# Side-chain substitutions in a nanobody against a bacterial thioesterase domain protein

The target was a bacterial thioesterase domain-containing protein, of which the sequence below may represent a single domain. The site spanned a helix near its C-terminus, neighboring strands and several loops.

Target sequence: MKRSPKTRFKKNDIDKQEYNDSIEAHHEYFVRIYYEDTDSAGIVYYANYLKFVERARTEMMRSLKLTHSELRKKYNIFFAVRNCSIDYLSPAKIDDGLLIRSWVKRILGASLLIDHKIFLEDKCLVNVSLRLAVMNINRKPVRLPDNLRKLFLDLNA

Starting nanobody (VHH): QVQLVESGGGSVQAGGSLRLSCAASGSGFEIVSMGWYRQAPGKQRELVAAIFDDGDTVYADFVKGRFTISRDNAKNTVYLQMNSLKPEDTAVYYCKALIEYRSDNYGNYAYWGQGTQVTVSS

Predicted structure:
Amino acid sequence: MKRSPKTRFKKNDIDKQEYNDSIEAHHEYFVRIYYEDTDSAGIVYYANYLKFVERARTEMMRSLKLTHSELRKKYNIFFAVRNCSIDYLSPAKIDDGLLIRSWVKRILGASLLIDHKIFLEDKCLVNVSLRLAVMNINRKPVRLPDNLRKLFLDLNA
Amino acid sequence: QVQLVESGGGSVQAGGSLRLSCAASGSGFEIVSMGWYRQAPGKQRELVAAIFDDGDTVYADFVKGRFTISRDNAKNTVYLQMNSLKPEDTAVYYCKALIEYRSDNYGNYAYWGQGTQVTVSS
Repeated sequence: MKRSPKTRFKKNDIDKQEYNDSIEAHHEYFVRIYYEDTDSAGIVYYANYLKFVERARTEMMRSLKLTHSELRKKYNIFFAVRNCSIDYLSPAKIDDGLLIRSWVKRILGASLLIDHKIFLEDKCLVNVSLRLAVMNINRKPVRLPDNLRKLFLDLNA
Repeated sequence: QVQLVESGGGSVQAGGSLRLSCAASGSGFEIVSMGWYRQAPGKQRELVAAIFDDGDTVYADFVKGRFTISRDNAKNTVYLQMNSLKPEDTAVYYCKALIEYRSDNYGNYAYWGQGTQVTVSS
């Protein structure tokens, strides 16, 4: 089943080399596909990928000690998805084990840009780009706190 | 490939000023953020200041208003104006840039300059 694009002309290891030399994902999250995730065509219903990346994003924040409650209590903020762009490259199906790789790409005033890539083994199935708005309890956009800006800056070694 | 070139280091007496520059060279990329870190002998490297592509800045607590980071987007250059220098500011100062390649779907790439020595004497 697995087909790796490892072999190419003189650049047989370019993707592998770039992968080894590039910034690792800020977080990885595993998802197993069950019947409940699929539609009548036998593949993952397209909207469920949003649920998978939401879990992945939540666990990335948890690993940084930034649970939803910590953000509210300590920083008086929460995140809301302002924009989401999804590119469905290949389908996933029952029993597939998916790896979701996540990065904080940019910090823009009162928002964060986050990328998620969903893999089956070495094959990227779905690309997701999100803009998260930083909101206060009065539902107004606010600047990301300095401590969080510093924290996200340091995710890139 | 991106290269970072720092300049502006040197020796000054306490109370003096220095201005560090860091220029990013190369093509096919956007600068997500640039900043300065420093490392004194026997100490860990620490953030001094950073500027993001939205123009916002962060400073380490020890800066206390003495340093100002700024950026010239046309030249892909970041500056650190260091005023009221103290002997404890003596360190090697490193430029760091976070780069997004226009044709790359991966995360951001971190690049470091070679470092420039700043020495502040009493």

Residues are numbered sequentially along each chain, without an antibody numbering scheme. All structures and effects on binding came from computational prediction, and none was measured. Each variant was built on and compared with the template, meaning the best design up to that point.

## F52I + N108T

F52I + N108T was predicted to diminish binding greatly. In the template, F52 of CDR2 lay against the target's I107, R149 and L153, while N108 of CDR3 touched K105 and hydrogen-bonded to its backbone. The variant could not be placed reliably on the target, and neither substitution could be blamed individually.

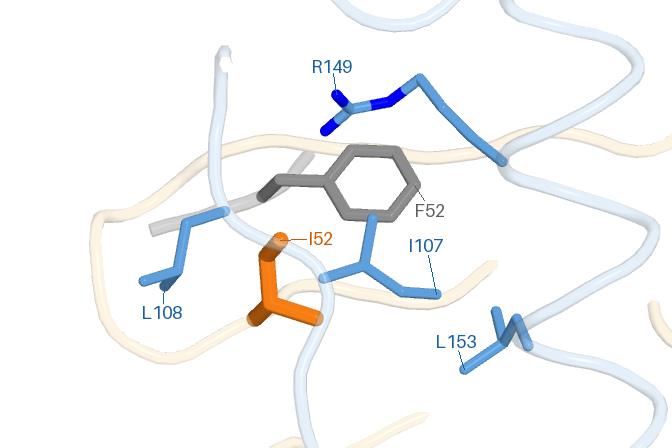
F52I near the target's I107, L108, R149 and L153, with the old side chain gray, the new one orange and target residues blue. In every panel, a dashed line is a polar contact in that particular model; the text goes by what most predictions agree on, which may be fewer bonds.

## V32I + F52I

A severe loss of binding was predicted for V32I + F52I. V32 of CDR1 had rested on the target's R106, but the variant's position was too uncertain to read contacts from. Since both pairs shared F52I, losing the broad aromatic ring was a plausible cause, although this was never tested alone.

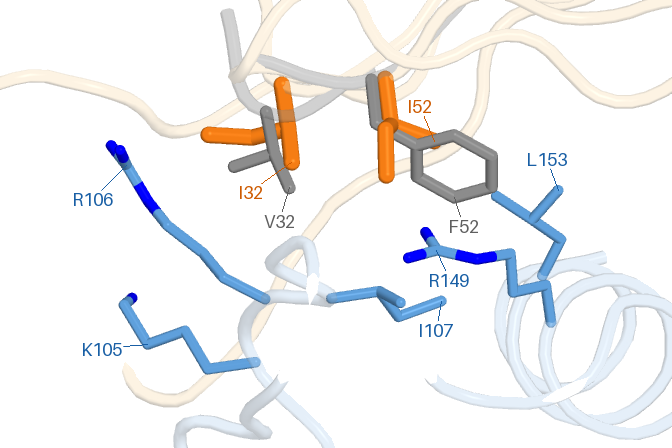
V32I + F52I with the target's K105, R106, I107, R149 and L153.

## D53N

D53N was predicted to be very harmful. D53 of CDR2 had formed a salt bridge with the target's R106, and with asparagine no dependable binding mode emerged. Asparagine has nearly the shape of aspartate but is neutral, which suggested that the charge mattered.

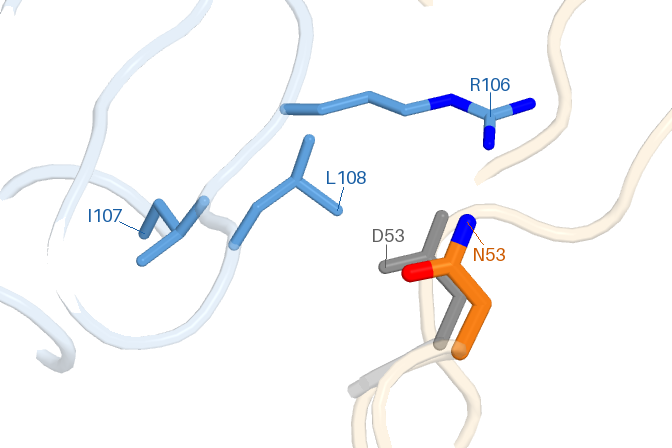
D53N, laid onto the template's pose, beside the target's R106, I107 and L108.

## D56Q

Predicted binding fell sharply with D56Q. D56 of CDR2 had formed salt bridges with two target arginines, R143 and R149, whereas the variant had no well-defined pose. A longer, uncharged side chain was probably a poor partner for this concentration of positive charge.

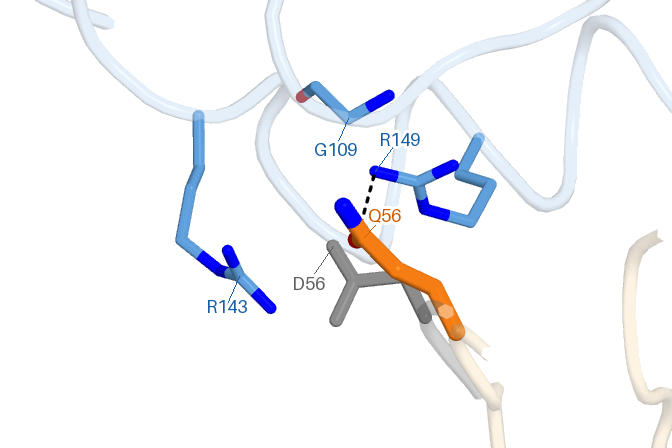
D56Q beside the target's G109, R143 and R149.

## V58H + K96L

V58H + K96L was predicted to diminish binding strongly. V58 of CDR2 had sat against D146, R149 and K150 on the target's helix, and K96 of CDR3 had hydrogen-bonded to the backbone of N156. Histidine added bulk and leucine removed a hydrogen-bond donor. Either might have explained why the complex could not be modelled with confidence.

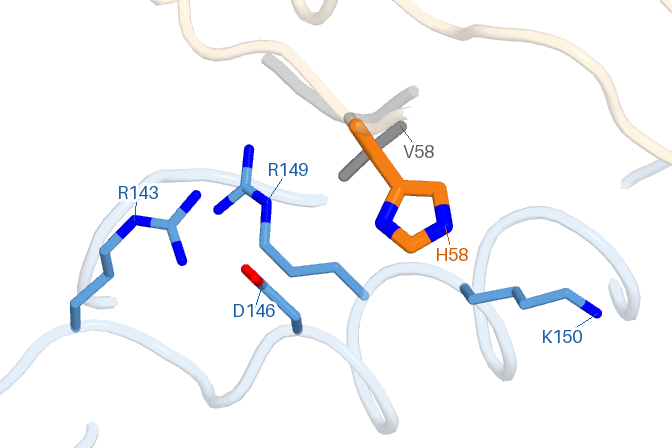
V58H among the target's R143, D146, R149 and K150.

## F52W

On its own, F52W was predicted to be harmful. Tryptophan covered the same target residues as phenylalanine, I107, R149 and L153. However, the binder's nearby D54 lost both its hydrogen bond to the G109 backbone and its salt bridge with R149, so the larger ring seemed to disturb its neighbor.

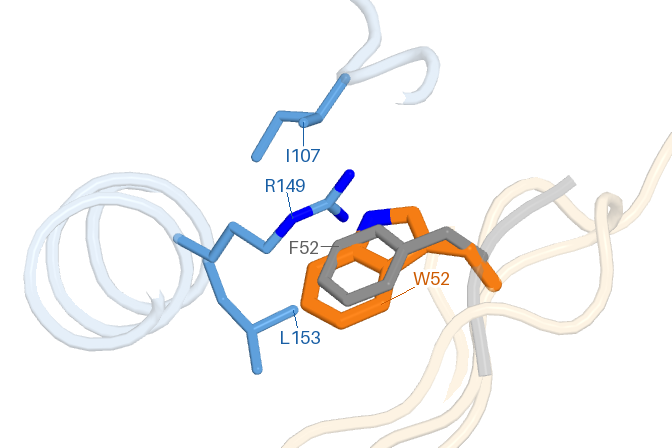
F52W against the target's I107, R149 and L153.

## L98I + Y106L

The CDR3 pair L98I + Y106L was predicted to be harmless but brought no gain. Isoleucine preserved leucine's contact with the target's N156. The backbone of Y106 had hydrogen-bonded to the target's K105, while L106 only grazed I23, W103 and K117, suggesting that this bond was dispensable. The starting design remained the template.

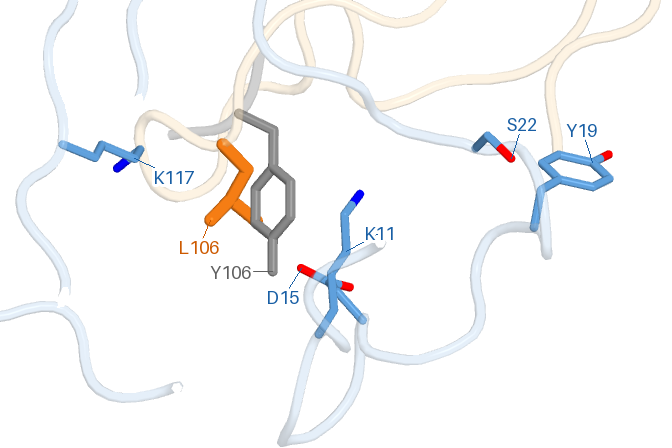
Y106L with the target's K11, D15, Y19, S22 and K117.

## E100I + S103R

E100I + S103R, also in CDR3, was predicted to boost binding and became the template. E100 had formed salt bridges with the target's K105 and R106; isoleucine lay against both, plausibly using the hydrocarbon portions of their side chains. S103 had made no consistent contact, and arginine only brushed Q17.

The pose also shifted. The binder's Y37 gained packing against D154, the G107 backbone bonded to D115, and K96 exchanged its backbone partner N156 for L153, while W112 lost its hydrogen bond to A157. The gain could not be assigned to either substitution alone.

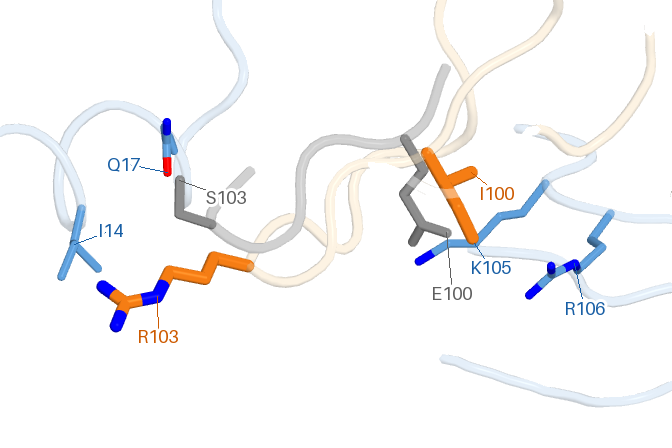
E100I + S103R with the target's I14, Q17, K105 and R106.

## S33E + Y59S

The prediction for S33E + Y59S was a large drop in binding. S33 of CDR1 had lightly touched the target's L153, and Y59 of CDR2 had hydrogen-bonded through its backbone to K150. No reliable pose remained. A charge beside the hydrophobic L153 might have been costly, but the pairing left this unresolved.

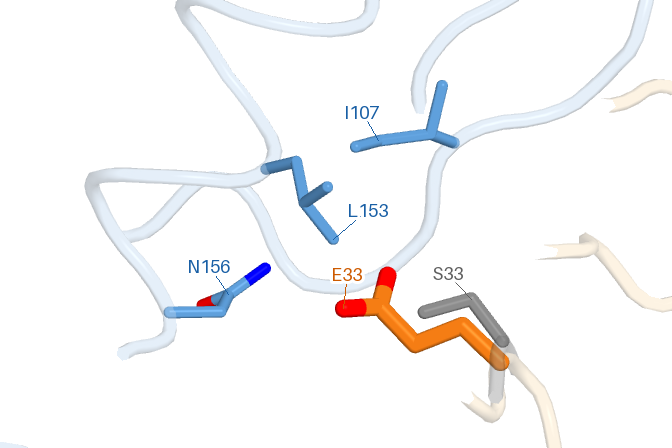
S33E near the target's I107, L153 and N156.

## E30W

E30W was predicted to be highly harmful. E30 of CDR1 had supplied another salt bridge to the target's R106, and the tryptophan variant could not be positioned with any certainty. The lost charge, the added bulk or both could have been responsible.

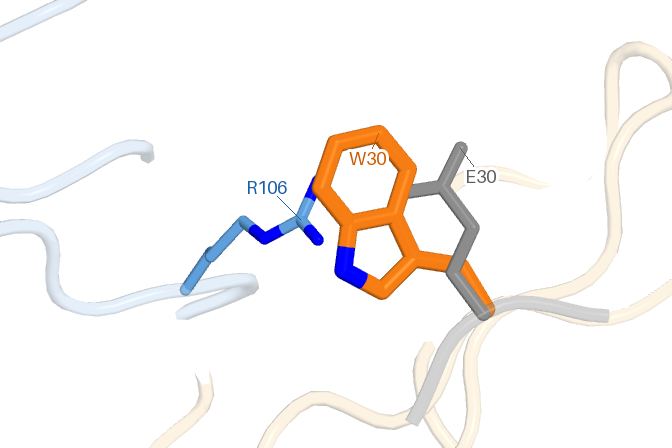
E30W, superimposed on the template's pose, beside the target's R106.

## V32D

With V32D, binding was predicted to diminish greatly. Aspartate kept valine's contact with the target's R106 and added a hydrogen bond to the I107 backbone. The pose moved, and the binder's Y106 gained hydrogen bonds to N20 and D21. These additions did not explain the loss, though stripping water from a carboxylate may have cost more than they returned.

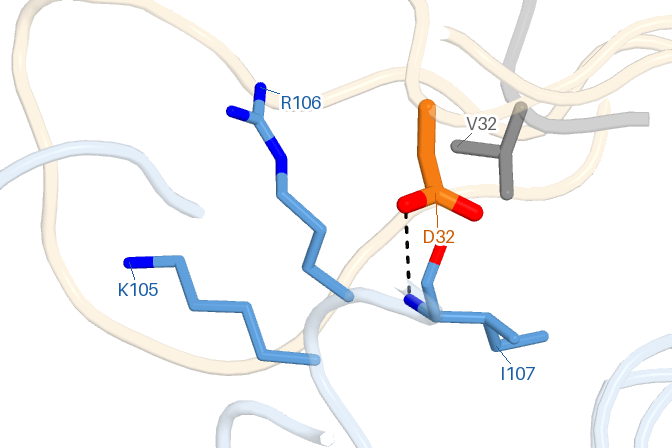
V32D beside the target's K105, R106 and I107.

## Y59E

Y59E was predicted to leave binding essentially unchanged, and the template was retained. The hydrogen bond to the target's K150 came from the binder's backbone, so glutamate made it just as tyrosine had. This tolerance cast more suspicion on S33E in the earlier pair, without proving that serine was acceptable at position 59.

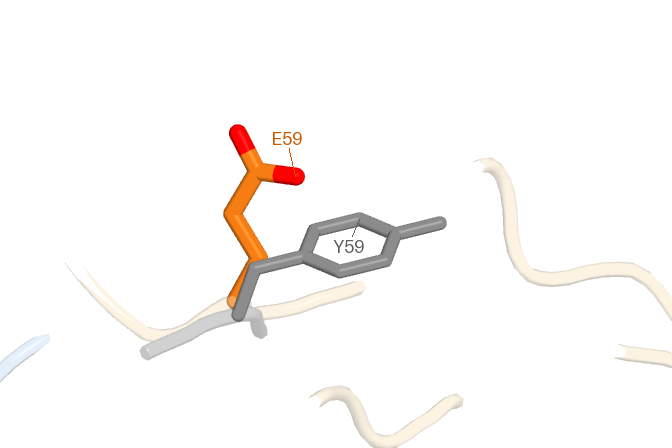
Y59E, with no target residue close enough to be drawn.

## D53E + L98I

D53E + L98I was predicted to be helpful, and both substitutions were carried forward. Glutamate kept the salt bridge with the target's R106 and also reached L108. L98 had only skimmed L153 and N156, whereas isoleucine packed against both. Elsewhere, the binder's D104 met Y19, N108 bonded to H26 and W112 regained its bond to A157, although Y37 lost its packing on D154.

Together with D53N, this supported keeping an acid at position 53. L98I had appeared before only in another pair and on another template, so the credit stayed shared.

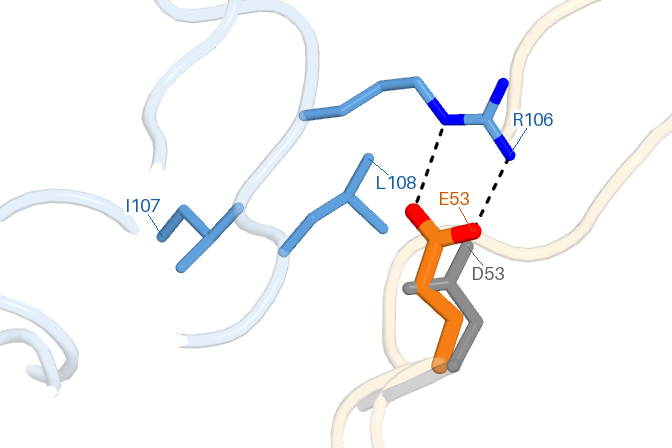
D53E beside the target's R106, I107 and L108.

## S33A

S33A alone was predicted to boost binding, and it joined the template. Like serine, alanine made only slight contact with the target's L153. The gains lay around it: the binder's V32 and F52 now packed against F152, and A50 against L153. Removing a hydroxyl probably let these hydrophobic surfaces settle closer together, a reading consistent with the poor result of the S33E pair.

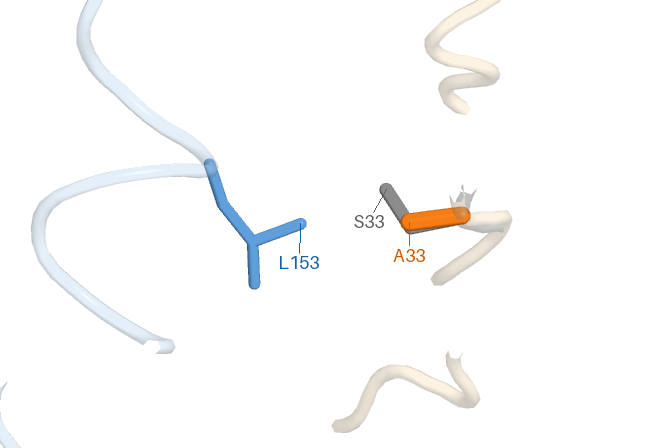
S33A next to the target's L153.

## I100E + Y111R

Binding was predicted to diminish with I100E + Y111R, both in CDR3. Glutamate traded isoleucine's packing for salt bridges with the target's K105 and R106. Arginine hydrogen-bonded to S22, where tyrosine had made no lasting contact.

The binder's I98 and N108 gained packing, but E30 lost its salt bridge with R106, N105 its bond to K105, and Y106 its contact with D115. E100 may have competed with E30 for R106, although a contribution from Y111R could not be excluded.

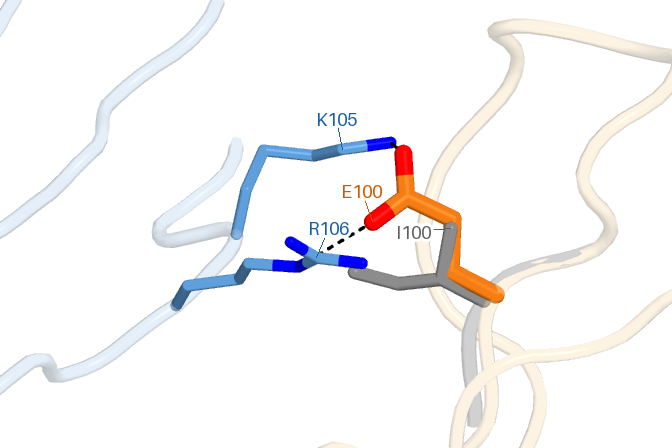
I100E beside the target's K105 and R106.

## D54L + V58Y

The CDR2 pair D54L + V58Y was predicted to be very harmful. D54 had formed salt bridges with the target's R143 and R149, touched L108 and G109, and hydrogen-bonded to the G109 backbone; leucine retained only the L108 contact. Tyrosine kept valine's contacts with D146 and K150 but lost R149. The binder's E53 also left L108, and Y59 lost its bond to K150. Both substitutions removed contacts, so neither could be singled out.

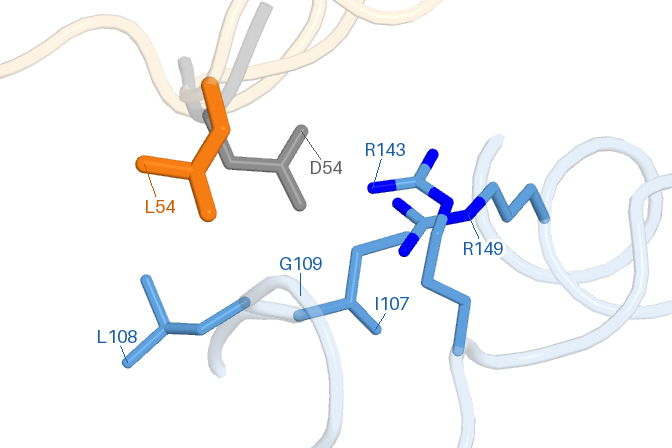
D54L among the target's I107, L108, G109, R143 and R149.

## The best design and what the target wanted

The best design carried S33A + D53E + L98I + E100I + S103R. It had a confidently modelled interface and was predicted to bind far better than the starting nanobody.

Final sequence: QVQLVESGGGSVQAGGSLRLSCAASGSGFEIVAMGWYRQAPGKQRELVAAIFEDGDTVYADFVKGRFTISRDNAKNTVYLQMNSLKPEDTAVYYCKAIIIYRRDNYGNYAYWGQGTQVTVSS

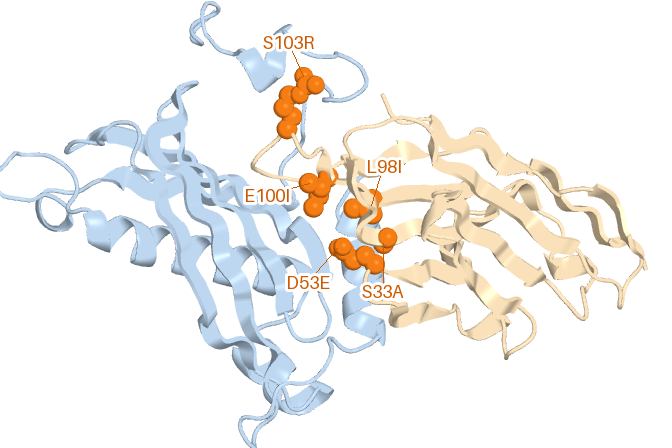
The whole final complex, with the target pale blue, the binder pale orange and side chains that differ from the start as orange spheres.

The predictions favored acidic side chains facing the target's arginines: the binder's E30 and E53 at R106, and D54 and D56 at R143 and R149. Every variant that removed one of these four charges was predicted to bind far worse. Extra acids were not generally useful, since aspartate was disfavored at position 32 and, in paired substitutions, isoleucine was preferred to glutamate at position 100.

Around the target's I107, F152 and L153, the predictions favored closely fitting nonpolar side chains: valine at binder position 32, alanine at 33 and phenylalanine at 52, with isoleucine at 98 in support. V58 lay along the target's helix, and both pairs that enlarged it fared badly. Positions 59 and 106 appeared more tolerant.

The changes to avoid, on this computed evidence, were neutralizing the four acids, introducing charge beside the hydrophobic patch, and replacing F52 or V58 with bulkier residues.